# Side-chain changes in a minibinder against a GCN5-related N-acetyltransferase

A tryptophan on a β-strand, with a large aromatic face available for packing, marks the binding site on this GCN5-related N-acetyltransferase from Mucilaginibacter. All structures and binding effects described here were computed, not measured.

Target sequence: MLNLNFIIFPELFTERLVLRELNADDAQQVHLLRSNEEVNQFIDRIPSSGIEDALAHINKIDEYVKNKQSVNWAIALKGNPELIGGICFWNFDEANSTIELGYELLPEYHHKGIMTEAIHAAIQFGFEQIKAETITAFPSANNIKSVGILEKIGFKLDDGLYANTHDGIDDMLTYILKPDMLVSKGK

Starting minibinder, 68 residues: MELMSREEFERKARELLEKARKEDPEFADKMEARVQDILAAGLGDEELAKAYRFLETRFARFLWYRNT

Computed backbone of the complex, before any changes:
């Protein structure tokens, strides 16, 4: 059974990061993130056109969080309040104790292990505090960076489902993680 | 382990398509084409369960991106 009853928003802390609640002061950075062509490359959404779109998004996310339909974090570096990305759980499946992972990061912070660090903290929270039995992720097959991160962490491709058309919907992969599938960190 | 018979898949996929069509007929047409491909593939019960979960997730993502 999923535990989604948090009295205080569950902030997470890592070596370099604070994963915190979004708020209206994030609007500029949310706009930068959601208007960025590289970030949007594998996300089928209308890019943010300005601060107004970003505020509307923040308000919608707040609504989903209050309704226990998502847990959504802004990613920030320690000592700097500026949002640099986002990570969330959503699409909750109570019957199967399953939650879906979503994440994005401003390109200037790529290739520094930041996304991997944030995901490790989020999946630990998902298994230990949310009590999920399964965490899923559905990257585009063409999103090589995302696929690589998921596999390095220990997600396994669930290949029993094939999409074989050319309309773009078919390139979504199903990745699954259970607690016993985590990859040991080497030296 | 989740299992889904062909008959159960057809019923649940039809329900999902009805919901999708109310939201966006064009997206629903794409989903319906996918449902037909799945039915033609001759999948077993475990594979049909995974196929249904994929369809459900695609619809959930469509709504998520549309609404957020």
């Amino acid at each position: 059974m999923l535990n989604l009853n948090f009295i205080i928003f569950p902030e997470l802390f890592t070596e370099r990061l604070v994963l915190r609640e979004l708020n209206a002061d994030d609007a500029q950075q949310v706009h930068l993130l959601r208007s960025n062509e590289e970030v949007n490359q594998f996300i089928d959404r209308i890019p943010s056109s300005g601060i107004e779109d970003a505020l509307a998004h923040i308000n919608k996310i707040d609504e989903y969080v209050k309704n226990k339909q998502s847990v959504n974090w802004a990613i920030a570096l320690k000592g700097n309040p500026e949002l640099i990305g986002g990570i969330c759980f959503w699409n909750f499946d109570e019957a199967n104790s399953t939650i879906e992972l979503g994440y994005e990061l401003l390109p200037e912070y790529h290739h520094k292990g930041i996304m991997t660090e944030a995901i490790h903290a989020a999946i630990q929270f998902g298994f230990e505090q949310i009590k999920a039995e399964t965490i899923t992720a559905f990257p585009s097959a063409n999103n090589i960076k995302s696929v690589g991160i998921l596999e390095k962490i220990g997600f396994k491709l669930d290949d029993g489902l094939y999409a074989n058309t050319h309309d773009g919907i078919d390139d979504m992969l199903t990745y699954i993680l259970k607690p016993d599938m985590l990859v040991s960190k080497g030296k | 382990m989740e299992l889904m018979s062909r008959e159960e898949f057809e019923r649940k996929a039809r329900e999902l398509l009805e919901k999708a069509r109310k939201e966006d007929p064009e997206f629903a047409d794409k989903m319906e084409a996918r449902v037909q491909d799945i039915l033609a593939a001759g999948l077993g019960d475990e594979e049909l369960a995974k196929a249904y979960r994929f369809l459900e997730t695609r619809f959930a993502r469509f709504l998520w991106y549309r609404n957020t």

The binder met the target mainly through its third helix. Each round changed the best design so far, initially the starting sequence, and all changes were in the binder.

## Round 1: R34M/R58Q

Binder Arg34, in helix 2, rested against target Ile169, and Arg58, in helix 3, against target Met172. Here R34M/R58Q lowered predicted binding. No reliable pose emerged. Both changes removed a positive charge, but their effects could not be separated.

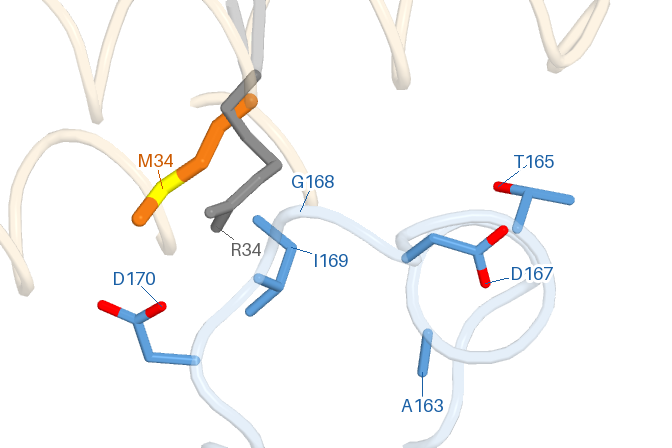
R34M near target Thr165, Asp167, Ile169 and Asp170, with the old side chain gray, the new one orange and target residues blue. Each close-up shows one of several predicted models, with close polar atoms joined by dashes; some don't hold up in repeat predictions, and the text doesn't count them.

## Round 2: R58V/T68H

Arg58 contacted target Met172, while the C-terminal Thr68 lay against target Ile61 and Tyr64 and hydrogen-bonded through its backbone to target Arg34 and His57. R58V/T68H, compared with the best design so far, was predicted to reduce affinity. The binder's placement became uncertain. Valine lacks arginine's reach, and histidine may have crowded the terminus.

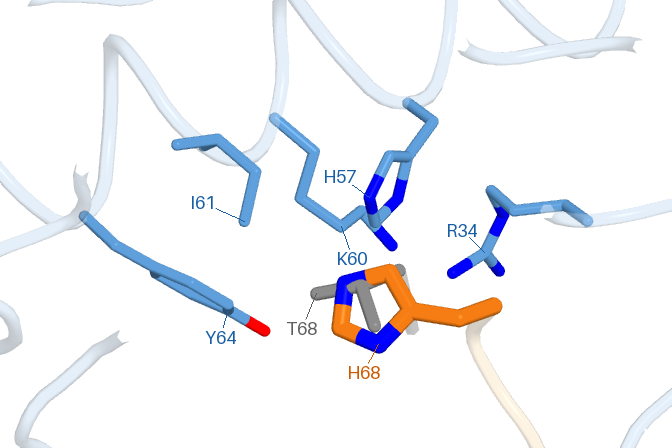
T68H beside target Arg34, His57, Ile61 and Tyr64.

## Round 3: E47D/R61T

In helix 3, Glu47 grazed target Gly160, while Arg61 lay on target Trp90 and Met172 and formed a salt bridge with Glu100. Owing to E47D/R61T, the modelled complex weakened. It had no dependable pose. Threonine may have been too short to cover Trp90 and reach Glu100.

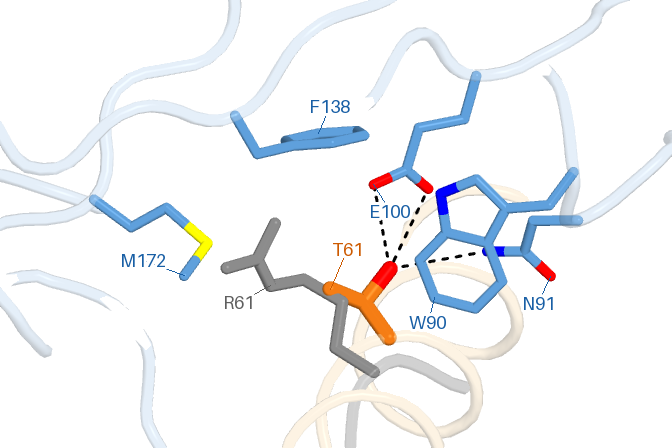
R61T near target Trp90, Glu100 and Met172.

## Round 4: Y65L/T68E

Tyr65, late in helix 3, covered target loop residues Ile43, Asp44 and Arg45, and Thr68 sat against target Ile61 and Tyr64. Here Y65L/T68E decreased computed binding. No clear pose was found. Leucine offered the loop no polar group, and glutamate brought charge to a partly hydrophobic spot; either could have mattered.

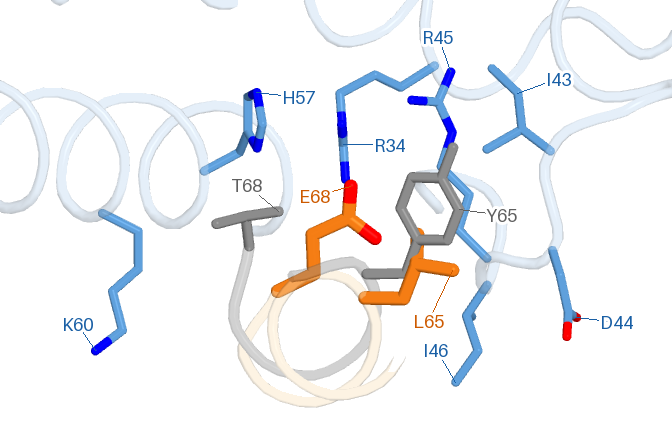
Y65L/T68E laid onto the earlier design's pose, near target Arg34, Ile43, Asp44, Arg45 and His57.

## Round 5: A51L/R58W

Ala51, in helix 3, brushed target Leu161, and Arg58 met target Met172. Relative to the best design so far, A51L/R58W was predicted to reduce affinity. The binding geometry was unresolved. Both replacements added hydrophobic bulk, possibly more than the neighboring target loop could accommodate.

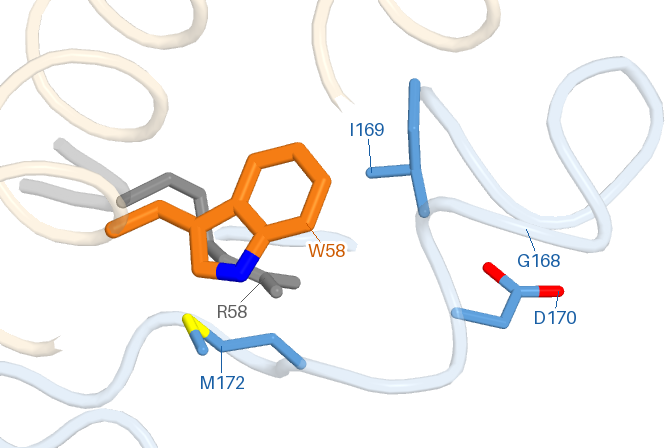
R58W beside target Ile169, Asp170 and Met172.

## Round 6: K50I/W64V

In helix 3, Lys50 formed a salt bridge with target Asp158 and touched Gly160, while Trp64 nestled against target Ile61, Tyr64 and Trp90. With K50I/W64V, the modelled complex weakened. The binder found no convincing position. Isoleucine cannot pair with an acid, and valine probably left much of the aromatic patch uncovered.

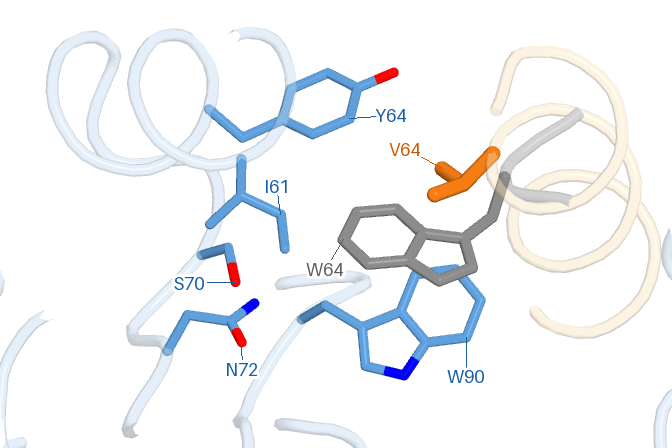
W64V facing target Ile61, Tyr64 and Trp90.

## Round 7: R34E/A41R

In helix 2, binder Arg34 leaned on target Ile169, and Ala41 had no steady target contact. Here R34E/A41R raised predicted binding, and both changes were carried forward. Glu34 only grazed Ile169, Arg41 only grazed target Leu161, and binder Arg61 lost its salt bridge to target Glu100. These contacts did not explain the gain.

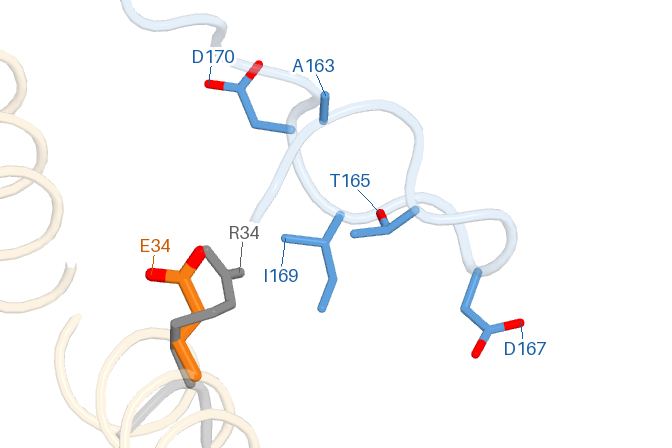
R34E near target Ala163, Thr165 and Ile169.

## Round 8: L43A/K50E

Leu43, in a binder loop, made no lasting target contact, while Lys50 still paired with target Asp158. L43A/K50E, compared with the best design so far, was predicted to reduce affinity sharply. No trustworthy pose remained. Glu50 probably repelled Asp158, although shortening Leu43 could also have loosened the binder's fold.

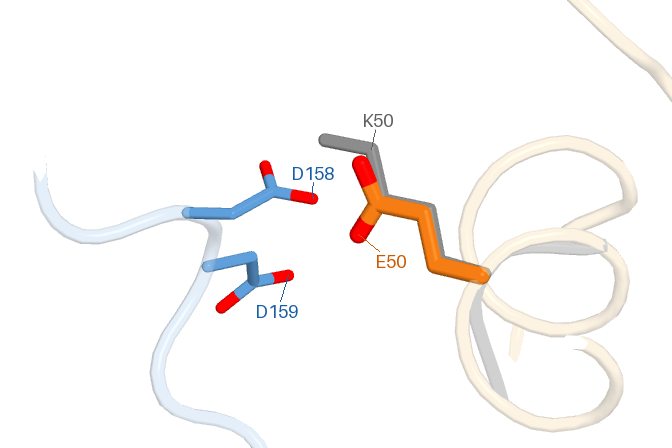
K50E laid onto the earlier design's pose, beside target Asp158 and Asp159.

## Round 9: E2D/R61Q

Glu2, near the N-terminus, skimmed target Asn96, while Arg61 contacted target Trp90 and Met172 and hydrogen-bonded to the Phe138 backbone. Owing to E2D/R61Q, the modelled complex weakened greatly. Its arrangement was uncertain. Glutamine may have stacked less well on Trp90 than arginine's broad, flat tip, though E2D was not tested separately.

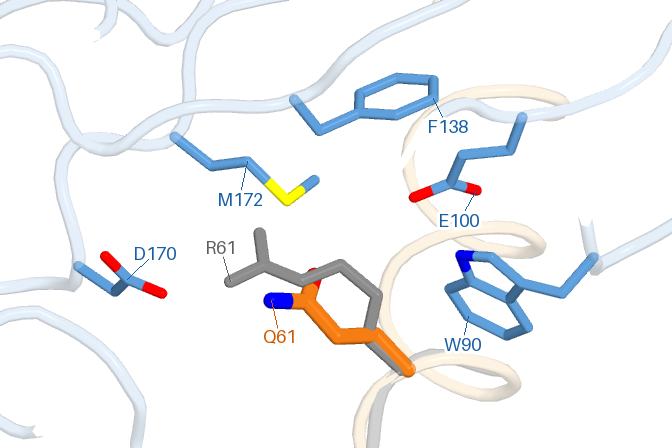
R61Q laid onto the earlier design's pose, near target Trp90, Glu100, Phe138 and Met172.

## Round 10: K50H/T57F

Lys50 bridged to target Asp158, and Thr57, midway along helix 3, rested on target Phe138. Here K50H/T57F lowered predicted binding substantially. No credible pose was obtained. Histidine is shorter than lysine and mostly uncharged, and phenylalanine may have been too large to fit against Phe138.

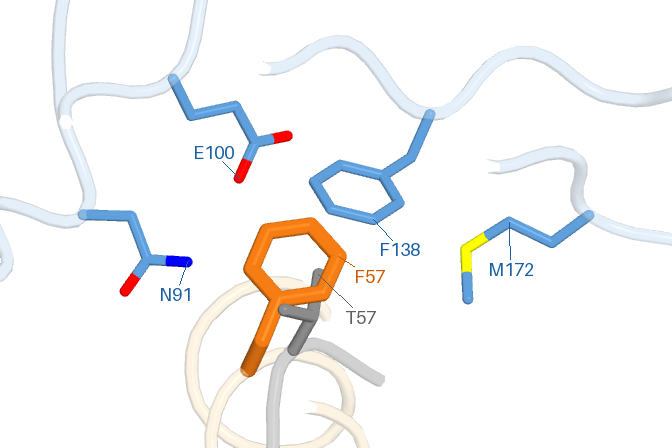
T57F near target Glu100, Phe138 and Met172.

## Round 11: D24S

Asp24, in a binder loop, had no stable contact with the target. Against the best design so far, D24S was predicted to enhance affinity, and it was kept. Ser24 made no steady contact either, but binder Arg61 regained its salt bridge to target Glu100 and settled against Phe138. The effect was presumably indirect, perhaps through loop shape or reduced negative charge.

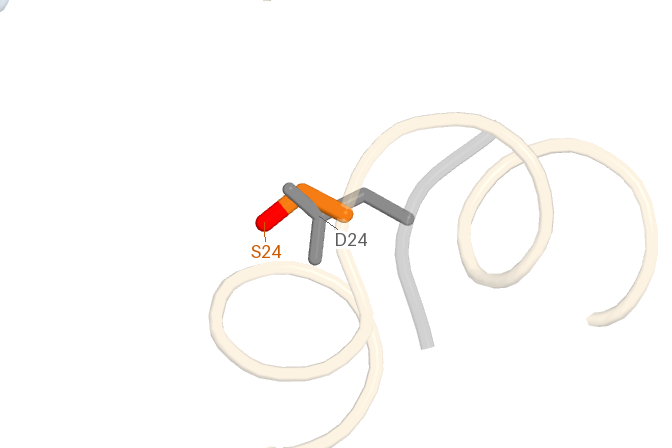
D24S, with no target residue close enough to be drawn.

## Round 12: T57R/R58Y

Thr57 touched target Phe138, and Arg58 by now formed a salt bridge with target Asp170. With T57R/R58Y, the modelled complex weakened. Arg57 still met Phe138, while Tyr58 lay against target Ile169. Binder Arg41 and Phe54 gained contact with target Tyr162 and Ile169, respectively, and Tyr65 lost target Arg45. The new packing apparently did not make up for losing the salt bridge, and Arg57 may have added crowding.

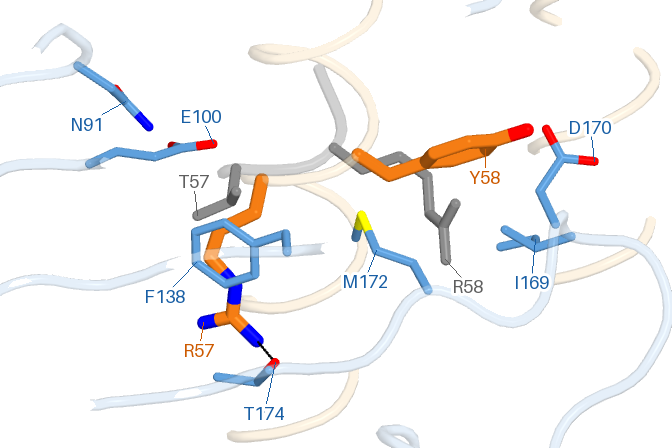
T57R/R58Y near target Phe138, Ile169, Asp170 and Met172.

## Round 13: F54P/R61W

Phe54, in helix 3, pressed against target Tyr162 and Met172. Arg61 contacted target Trp90 and Phe138, bonding to the latter's backbone and pairing with Glu100. Here F54P/R61W cut computed binding steeply. The binder had no well-defined pose. Proline probably disrupted the helix while removing an aromatic contact, and tryptophan may have been too bulky beside Glu100.

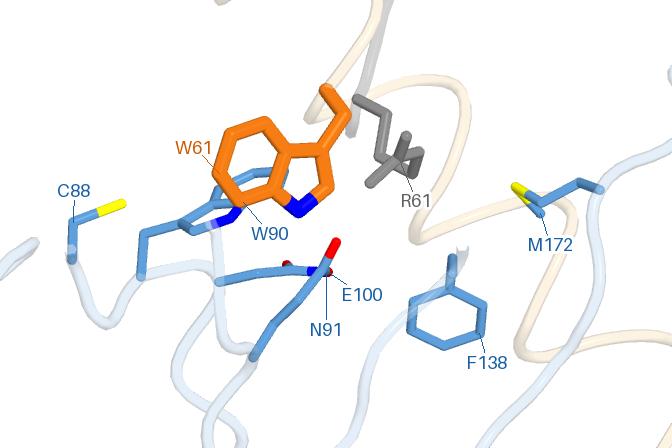
R61W laid onto the earlier design's pose, among target Trp90, Glu100, Phe138 and Met172.

## Round 14: E34K/T68I

Binder Glu34 now hydrogen-bonded to target Tyr162, and Thr68 retained its backbone bonds to target Arg34 and His57 and its packing against Ile61 and Tyr64. E34K/T68I, compared with the best design so far, was predicted to reduce affinity markedly. No pose could be assigned with confidence. Lysine cannot accept a hydrogen bond as glutamate does, and the larger isoleucine may have displaced the terminus.

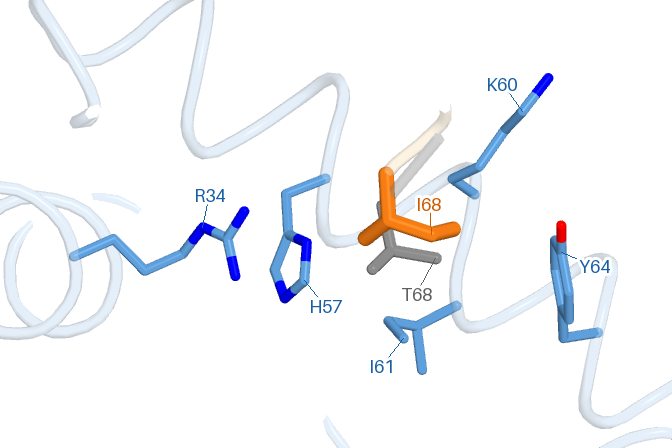
T68I beside target Arg34, His57, Ile61 and Tyr64.

## Round 15: R58N

Arg58 held its salt bridge to target Asp170. Owing to R58N alone, the modelled complex weakened greatly. Asn58 still hydrogen-bonded to Asp170, but the interface shifted: binder Glu34, Thr57 and Ala60 lost target Tyr162, Phe138 and Trp90, respectively, while binder Arg53 reached target Asp93 and Phe54 reached Phe138. Arginine's length and charge apparently helped position the helix, consistent with the earlier losses involving this position.

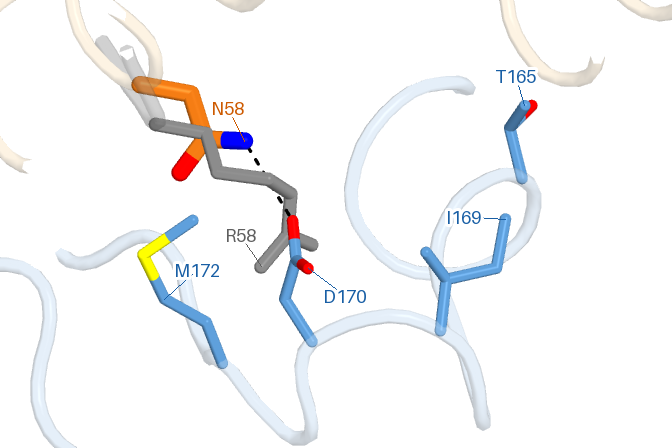
R58N near target Ile169, Asp170 and Met172.

## Round 16: R61H/Y65N

Arg61 lay against target Trp90 and Phe138, with bonds to Glu100 and the Phe138 backbone, while Tyr65 covered target Ile43 and Arg45. Here R61H/Y65N raised predicted binding, and both changes were retained. His61 packed against Trp90 and Glu100 and hydrogen-bonded to the latter, and Asn65 contacted target Asp44. Like arginine, histidine offers a flat group that donates hydrogen bonds, without tryptophan's bulk. Asparagine may have suited the polar loop, but neither change was isolated.

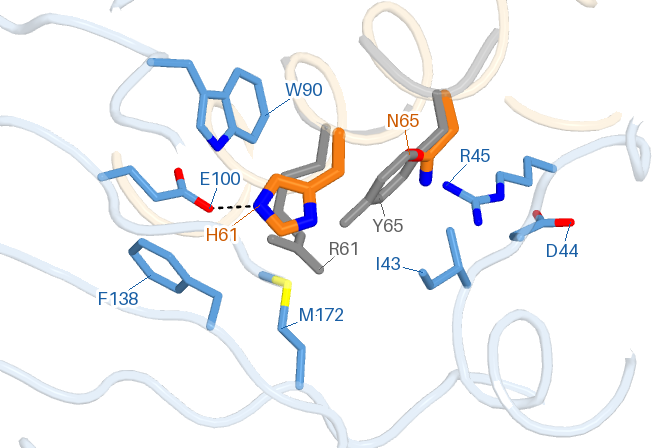
R61H/Y65N near target Asp44, Trp90, Glu100 and Phe138.

## Round 17: T57V

Thr57 rested against target Phe138 and Met172. T57V, compared with the best design so far, was predicted to leave affinity about the same, and it was not adopted. Val57 kept both neighbors. Because the two side chains share a shape, the threonine hydroxyl appeared to contribute little.

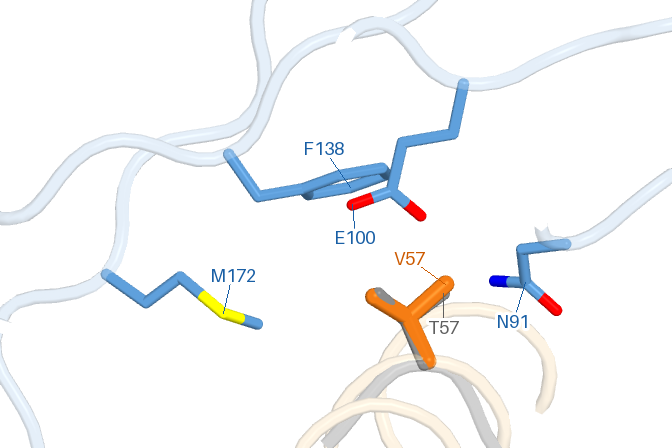
T57V beside target Phe138 and Met172.

## The final design

The best design overall came from round 16 and carried D24S/R34E/A41R/R61H/Y65N. Its predicted binding was far better than that of the starting design, and its interface was modelled with confidence.

Final sequence: MELMSREEFERKARELLEKARKESPEFADKMEAEVQDILARGLGDEELAKAYRFLETRFAHFLWNRNT

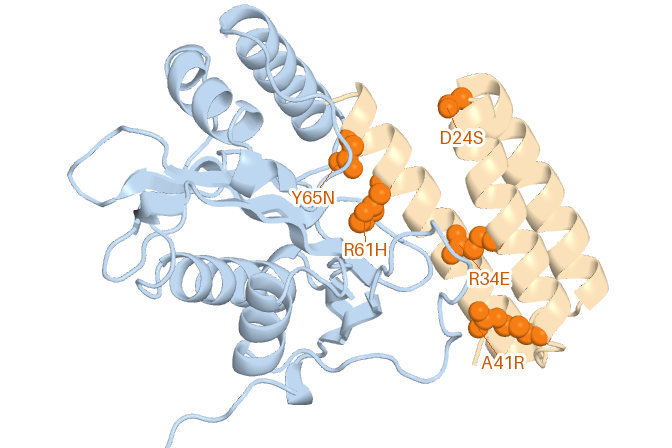
The final complex, with the target pale blue, the binder pale orange and side chains that differ from the start as orange spheres.

## What this target wants from a binder

The predictions favored a helix spanning target Trp90, Phe138 and Met172. Binder Trp64 supplied a large aromatic against target Ile61, Tyr64 and Trp90, with a small Ala60 and a flat, hydrogen-bonding His61 alongside, the latter engaging target Glu100. Position 57 suited a compact branched residue, threonine or valine. Phe54 provided aromatic packing against target Tyr162, Asn164 and Met172.

Around this core, the predictions favored Lys50 opposite target Asp158 and a long, basic Arg58, which in the final model bonded to the backbone of target Asp170. Binder Glu34, Ile38, Arg41 and Ala51 gathered around target Tyr162, with Glu34 hydrogen-bonding to it and Arg41 to the Ala163 backbone. At the far end, a polar Asn65 met target Asp44, and a small Thr68 presented its backbone to target Arg34 and His57.

The predictions argued most directly against replacing Arg58. On the less certain evidence of paired changes, they also disfavored losing Lys50 or Trp64, methionine or lysine at binder position 34, proline at 54, bulky residues at 57 or 68, and threonine, glutamine or tryptophan at 61.